# A minibinder against gamma-glutamylcyclotransferase

The target is gamma-glutamylcyclotransferase from Orbiculariae.

Target sequence: MSFLYFAYGSNMLTQRMHINCPSALFKCIGELKDFRLSSTDFAHTWKGGVATILESKNDSVCGVVWEISKDHEEKLDIQEKGYQPLILPIETELFGKLDCKVYQKLVPKEEIDLVSYIYKKVCVQGAKEHGLPLQYIKKLEAIQDNNYKGPIEVPIKIDF

Starting binder: SRLEELKEKYEAALEAYKNKDPEKYYELLDEVKKLFDGSSLIKSILKQLLQQYARLVRAQGKEDKAKEAEKKVEEVEKSN

The two are predicted to dock like this:
Amino acid sequence: MSFLYFAYGSNMLTQRMHINCPSALFKCIGELKDFRLSSTDFAHTWKGGVATILESKNDSVCGVVWEISKDHEEKLDIQEKGYQPLILPIETELFGKLDCKVYQKLVPKEEIDLVSYIYKKVCVQGAKEHGLPLQYIKKLEAIQDNNYKGPIEVPIKIDF
Amino acid sequence: SRLEELKEKYEAALEAYKNKDPEKYYELLDEVKKLFDGSSLIKSILKQLLQQYARLVRAQGKEDKAKEAEKKVEEVEKSN
Repeated sequence: MSFLYFAYGSNMLTQRMHINCPSALFKCIGELKDFRLSSTDFAHTWKGGVATILESKNDSVCGVVWEISKDHEEKLDIQEKGYQPLILPIETELFGKLDCKVYQKLVPKEEIDLVSYIYKKVCVQGAKEHGLPLQYIKKLEAIQDNNYKGPIEVPIKIDF
Repeated sequence: SRLEELKEKYEAALEAYKNKDPEKYYELLDEVKKLFDGSSLIKSILKQLLQQYARLVRAQGKEDKAKEAEKKVEEVEKSN
């Protein structure tokens, strides 16, 4: 048994996604309507805020739809501690609307904690890896970060 | 329709991946390649199929096939 998971942050990068969910298989890219990307809740593992989504009419969030074995769902929930799981419709070009598991911070808030430079690079690399729209990738690249380029606690290899 | 044929071939390829069947996977990848019309959608799908093929065959110890597939990702990247 498997489930669909929509990633819009660091889990867009296959290397990151496979740390706890090695069964994750790329299905397609997609778009979550009426939400916008934000970052909050400073995480020591990333040395900066981490991605979340906030309801925002007429905005959208692009990301990656993964198909993941049910056996890995608990590990994903543990990795995403501090978020609530939702089931939201993701618009896709090939499959129409897919109901996907999506994580949103438990307490949505407007205050922004800047992502670290390394976190932003991970997200951009994941978006490029899966061919998110160029205009969206430029939007990710333009996000203000806190300039932290040092070591992180997540075991990934990213070249700057 | 072409879109429905693409969806059908792509879903079958994902199933072959889950079954760890690289020969069937690559057969379906070739069928998707024949549908290529220069669109960004099919280009993106071909890149993802090749990347996943490389992972599948590498996990089975077939490093030469994995590297060949990774080179083809670059070729697809540069195509119109």

All structures and binding effects described here are computed, not measured.

## Helices 1 and 3 of the binder

Step 1 mutates the starting binder with E11A and R55M. E11, in helix 1, rests on target F95, while R55, in helix 3, grazes target T14 and H18. Predicted target engagement is greatly reduced, and the start remains the incumbent. The variant has no reliable pose, and neither mutation can be singled out.

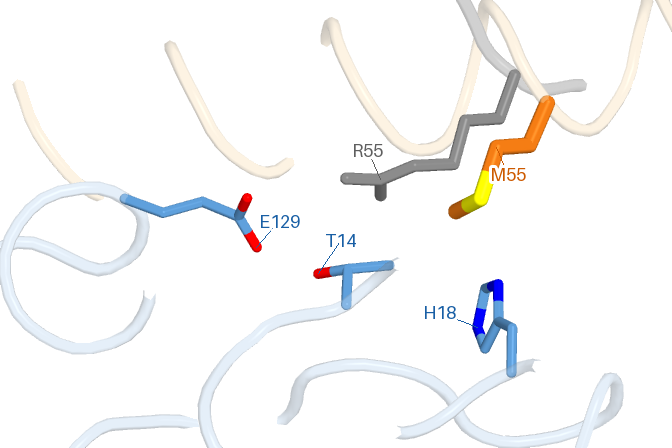
R55M near target T14, H18 and E129, with the old side chain gray, the new one orange and target residues blue. These views use one predicted model apiece and draw its polar contacts as dashes; the description keeps to bonds found in a majority of the models.

Step 2 examines L49N, at a helix 3 position with no stable target contact. Predicted binding is greatly enhanced, and the variant becomes the incumbent. N49 only brushes target L25 and F26, but binder S44 and Q48 gain hydrogen bonds to target H130, while binder Q52 loses one to the target F26 backbone. The small polar residue may let helix 3 seat differently.

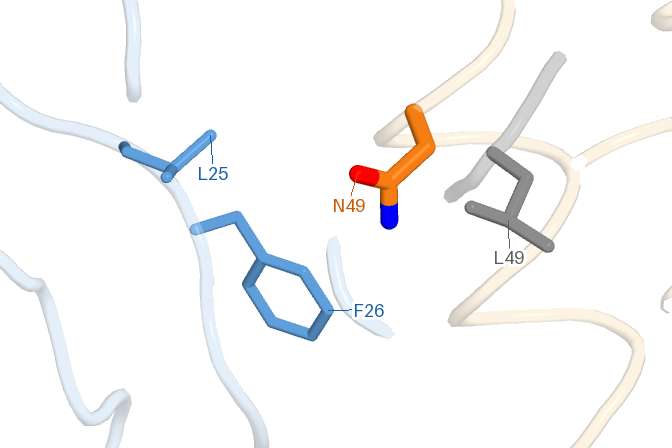
L49N beside target L25 and F26.

Step 3 combines K7G and L14D in helix 1, where K7 lies against target L94 and F95, and L14 against target L25. The binder is predicted to grip far worse, and both are discarded. No dependable pose emerges. Both mutations remove nonpolar surface, and glycine may also loosen the helix.

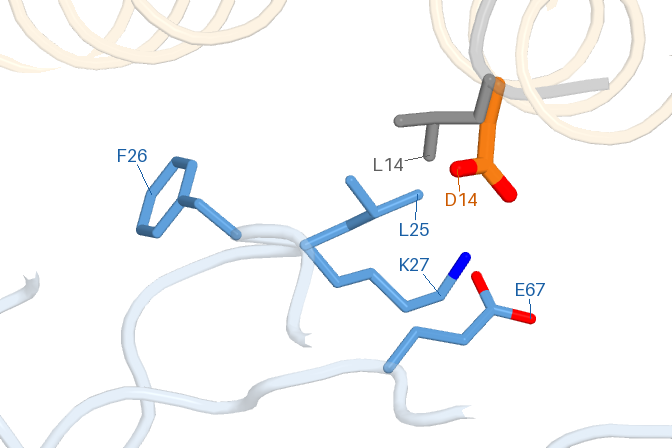
L14D with target L25, F26, K27 and E67.

## Helix 3 and the region around target H130

Step 4 pairs R2K with S44R. R2 has no lasting target contact, and S44 hydrogen-bonds to the target H130 backbone. In silico, affinity improves over the incumbent, and both are carried forward. K2 stays unengaged, whereas R44 lies across target F26, I29 and H130, forms a salt bridge with target E93, and bonds to the backbone of target H130 and G131. Arginine's reach and multiple donors plausibly explain the gain, though the mutations are not separated here.

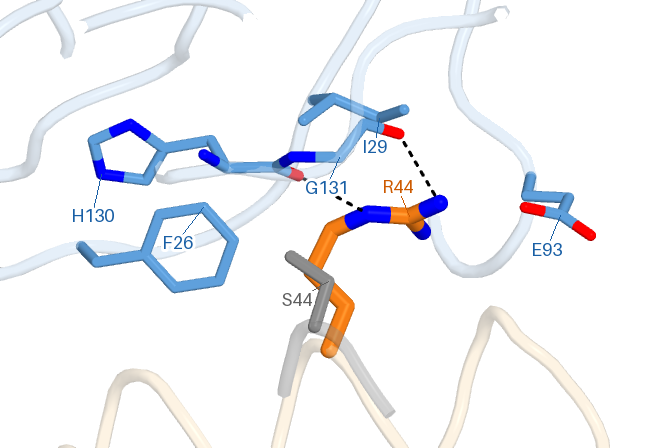
S44R among target F26, I29, E93, H130 and G131.

Step 5 introduces L41I and K47H. L41 rests on target E93, and K47 hydrogen-bonds to the target E129 backbone. Modelled engagement is reduced, so the incumbent stands. I41 keeps its contact, but H47 makes no stable one, perhaps because histidine is too short. An effect of L41I cannot be excluded.

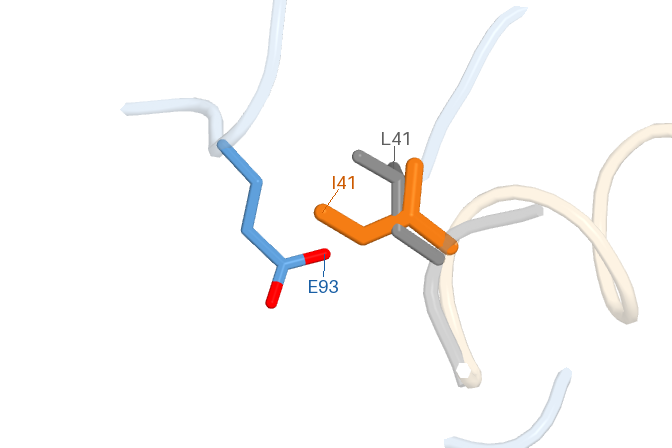
L41I next to target E93.

Step 6 examines R44Q, replacing the arginine that spans target F26, I29, E93, H130 and G131. Predicted binding is diminished, and R44 stays. Q44 merely touches target H130 and G131, without the salt bridge or backbone bonds. This single mutation suggests that arginine's length and charged tip matter.

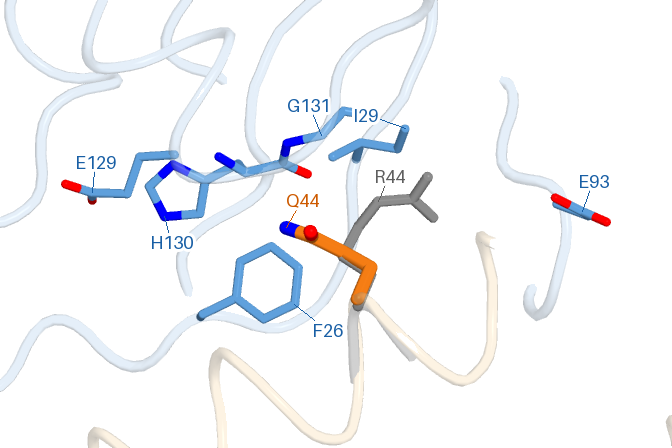
R44Q with target F26, I29, E93, E129, H130 and G131.

Step 7 makes N49F, where the asparagine lightly touches target L25 and F26. The modelled grip is much worse, and N49 is retained. F49 finds no stable contact. Binder Y10 gains packing on target L94, but binder R44 loses target F26 and both backbone bonds. As with leucine, a larger nonpolar residue here seems to disturb the seating of helix 3.

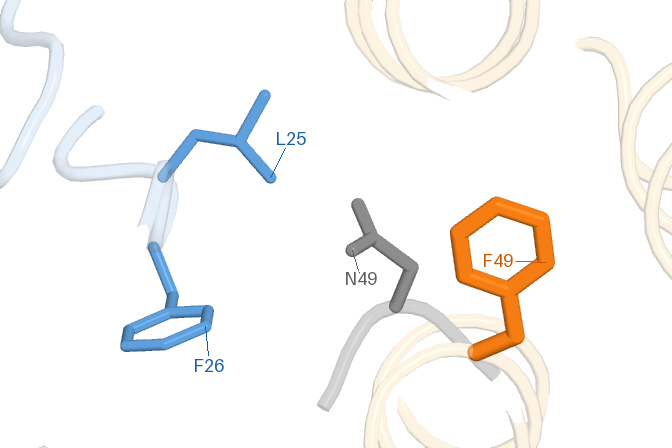
N49F beside target L25 and F26.

## Contacts along target L25, F26 and K27

Step 8 makes Y10H in helix 1. Y10 bonds to the backbone of target F26 and K27 and lies against target K27 and F95. Computed affinity improves, giving a new incumbent. H10 keeps the K27 bond and F95 contact. Binder E11 gains a salt bridge to target K27, and binder L14 now rests on that lysine, suggesting that the smaller ring makes room for its neighbours. The gain comes despite binder E15 approaching the like-charged target E67 and binder K18 losing its packing there.

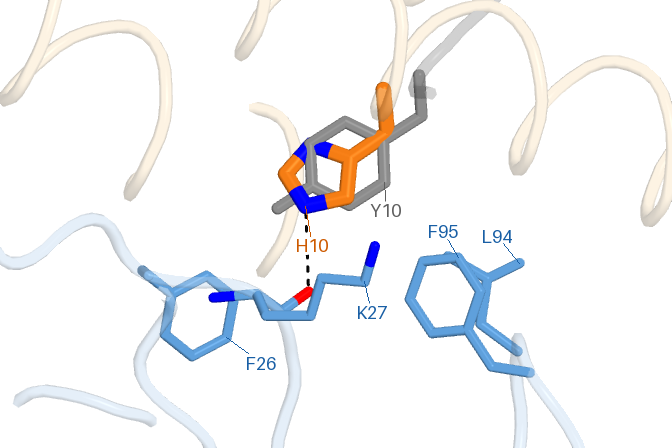
Y10H with target F26, K27, L94 and F95.

Step 9 combines H10F and R44M, replacing residues that bond to the target backbone at K27 and at H130 and G131, respectively. Predicted engagement falls sharply, and neither is kept. F10 rests on target K27 and F95, and M44 on target F26 and H130, but those hydrogen bonds vanish, as do the new contacts of binder E11 and L14. Nonpolar packing apparently cannot compensate, though each mutation's share is unknown.

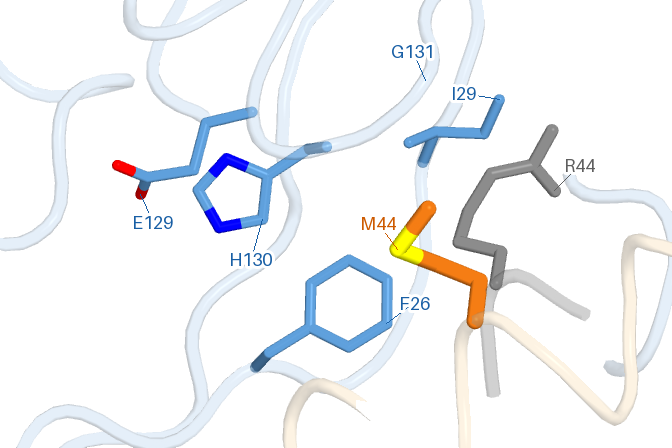
R44M near target F26, I29, E129, H130 and G131.

Step 10 examines R44F with Q48V. Both original residues lie on target F26 and H130 and bond to the target backbone, Q48 at E129. Modelled binding is diminished, and the incumbent is unchanged. F44 touches target F26, E129 and H130, and V48 only F26. Binder R55 gains a bond to the target A24 backbone, but neither new side chain can donate a hydrogen bond, a likely cost.

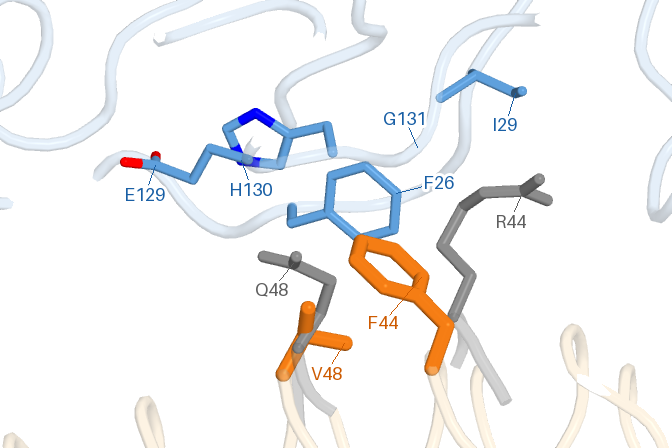
R44F and Q48V with target F26, I29, E129, H130 and G131.

Step 11 pairs K7W with Q52M. K7 lies on target L94 and F95. In this incumbent, Q52 rests on target L25 and again bonds to the target F26 backbone. The predicted grip is far worse, and both are dropped. Without a trustworthy pose, crowding by tryptophan and loss of the glutamine's bond remain conjectures.

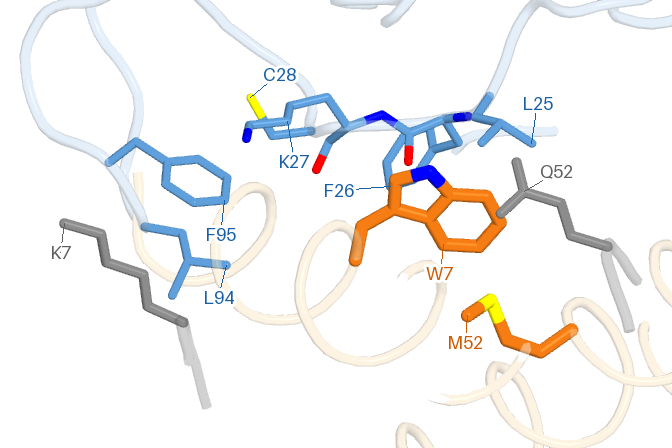
K7W and Q52M, overlaid on the earlier design's pose, with target L25, F26, K27, C28, L94 and F95.

Step 12 makes Q52E alone, at the same contact with target L25 and F26. In silico, affinity declines steeply, so Q52 stays. E52 still touches L25 but loses the backbone bond, although binder H10 gains one to target F26. Glutamate has nearly glutamine's shape, so the missing amide donor or the added charge is probably responsible.

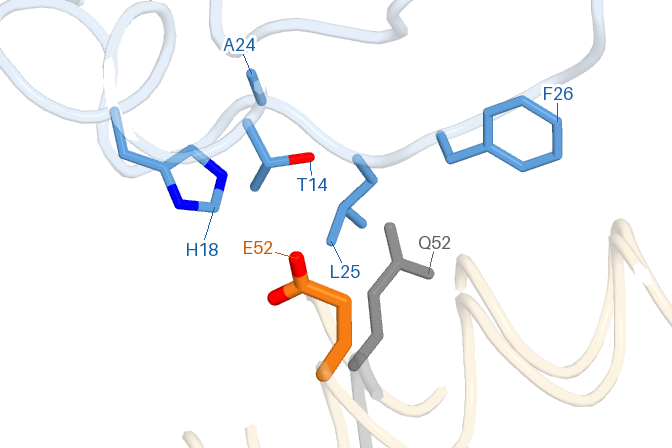
Q52E with target T14, H18, A24, L25 and F26.

Step 13 introduces E11M, where the glutamate pairs with target K27 and rests on target F95. Predicted engagement is comparable to the incumbent's, and E11 is kept. M11 preserves only the F95 contact. The salt bridge may contribute little, or methionine's packing may offset its loss.

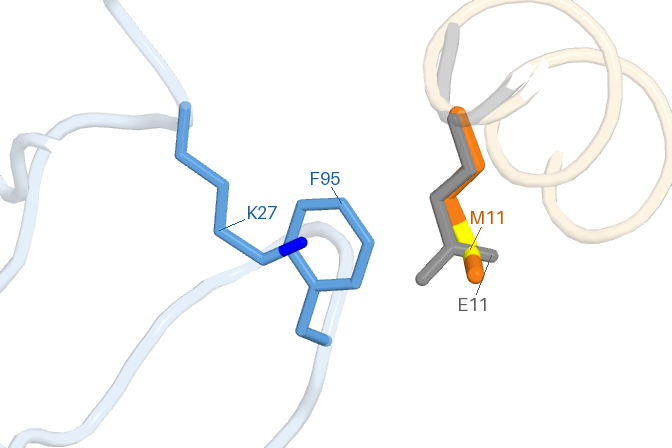
E11M beside target K27 and F95.

Step 14 examines Y17L, at a helix 1 tyrosine lying on target L25. Computed binding is greatly diminished, and Y17 stays. L17 still touches L25, but distant contacts shift. Binder E11 loses its salt bridge, and binder R44 loses its bond to target H130 while regaining a salt bridge to target E93 that the incumbent lacks. The broad ring may help set the overall pose.

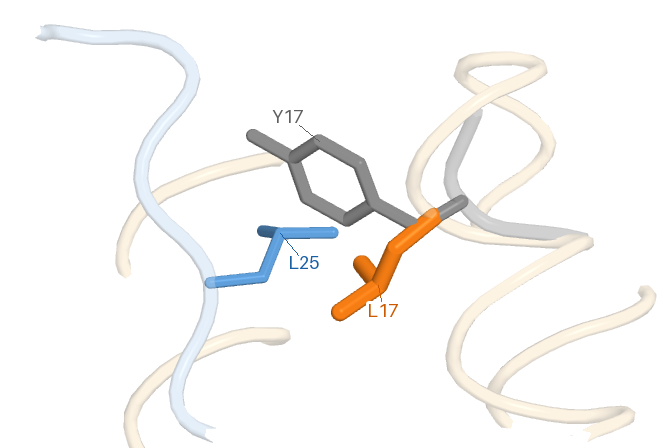
Y17L against target L25.

Step 15 makes H10N, replacing the histidine that bonds to the target K27 backbone and rests on target F95. The binder is expected to grip far worse, and H10 remains. No reliable pose is found. Asparagine can donate a hydrogen bond, but may lack the reach and ring surface to serve both contacts.

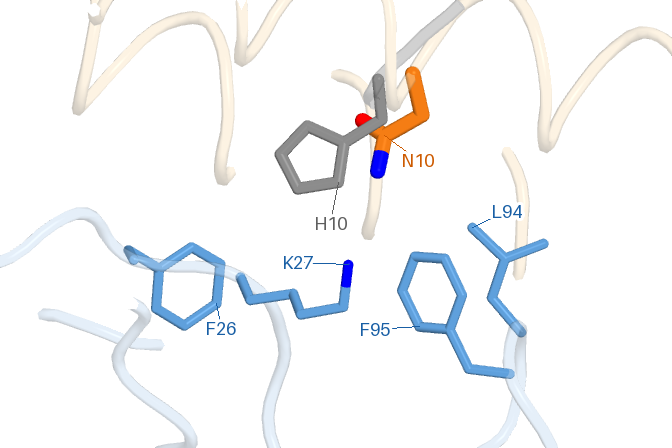
H10N with target F26, K27, L94 and F95.

Step 16 combines K7E and R44K. K7 touches target L94 and F95, and R44 spans target F26, I29, H130 and G131. Computed affinity declines sharply, and both are rejected. The pose is uncertain, leaving the cause unresolved. Lysine keeps the charge but lacks arginine's flat array of donors, while glutamate offers less nonpolar surface than K7.

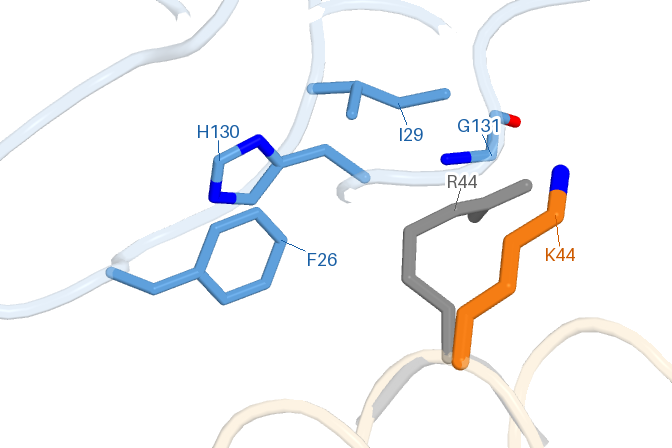
R44K, overlaid on the earlier design's pose, with target F26, I29, H130 and G131.

Step 17 introduces Y17R at the contact with target L25. Modelled engagement is reduced, and the incumbent holds. R17 still touches L25. Binder R44 regains the salt bridge with target E93, while binder R55 loses a bond to the target P22 backbone. The loss is milder than with leucine, perhaps because a long, flat-tipped side chain partly imitates tyrosine.

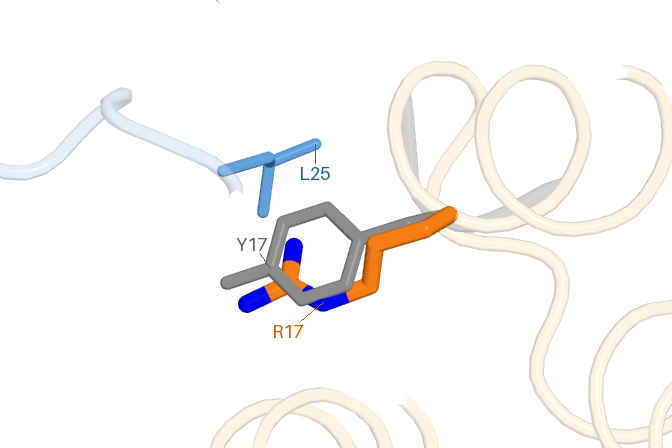
Y17R against target L25.

Step 18 examines Y17D at that same contact with target L25. Predicted binding is greatly diminished, and tyrosine is retained. The variant has no dependable pose. A short, charged side chain is probably a poor partner for leucine.

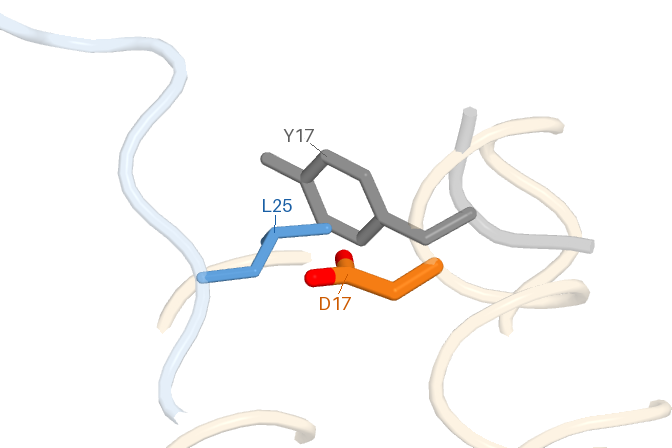
Y17D near target L25.

## The complete interface

The best design carries R2K, Y10H, S44R and L49N. It has a confidently modelled interface and is predicted to bind far better than the start.

Final binder: SKLEELKEKHEAALEAYKNKDPEKYYELLDEVKKLFDGSSLIKRILKQNLQQYARLVRAQGKEDKAKEAEKKVEEVEKSN

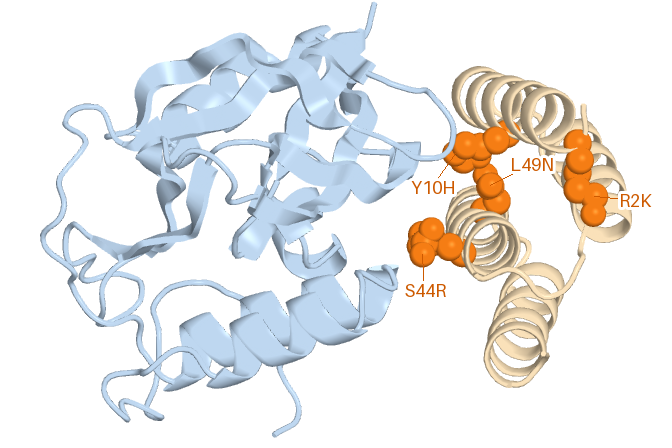
The final complex, with the target pale blue, the binder pale orange and side chains that differ from the start as orange spheres.

The predictions favor a binder that covers target L25, F26, L94 and F95 while hydrogen-bonding to the nearby backbone. On helix 1, binder L3, L6 and K7 lie on target L94, and L14 and Y17 on target L25. Position 17 prefers tyrosine's broad ring to leucine, arginine or aspartate. Position 10 favors histidine, a compact ring that also bonds to target K27. Position 11 accepts glutamate or methionine, whereas position 7 is best left as lysine, although its replacements come only in pairs with other mutations.

On helix 3, the predictions favor long hydrogen-bond donors: R44 for target H130 and G131, K47 and Q48 for target E129, and Q52 for target F26. Position 49 does best as a small, polar asparagine, despite its minimal contact. They disfavor larger nonpolar residues at 49, an acid at 17 or 52, and trading the backbone hydrogen bonds for nonpolar packing alone.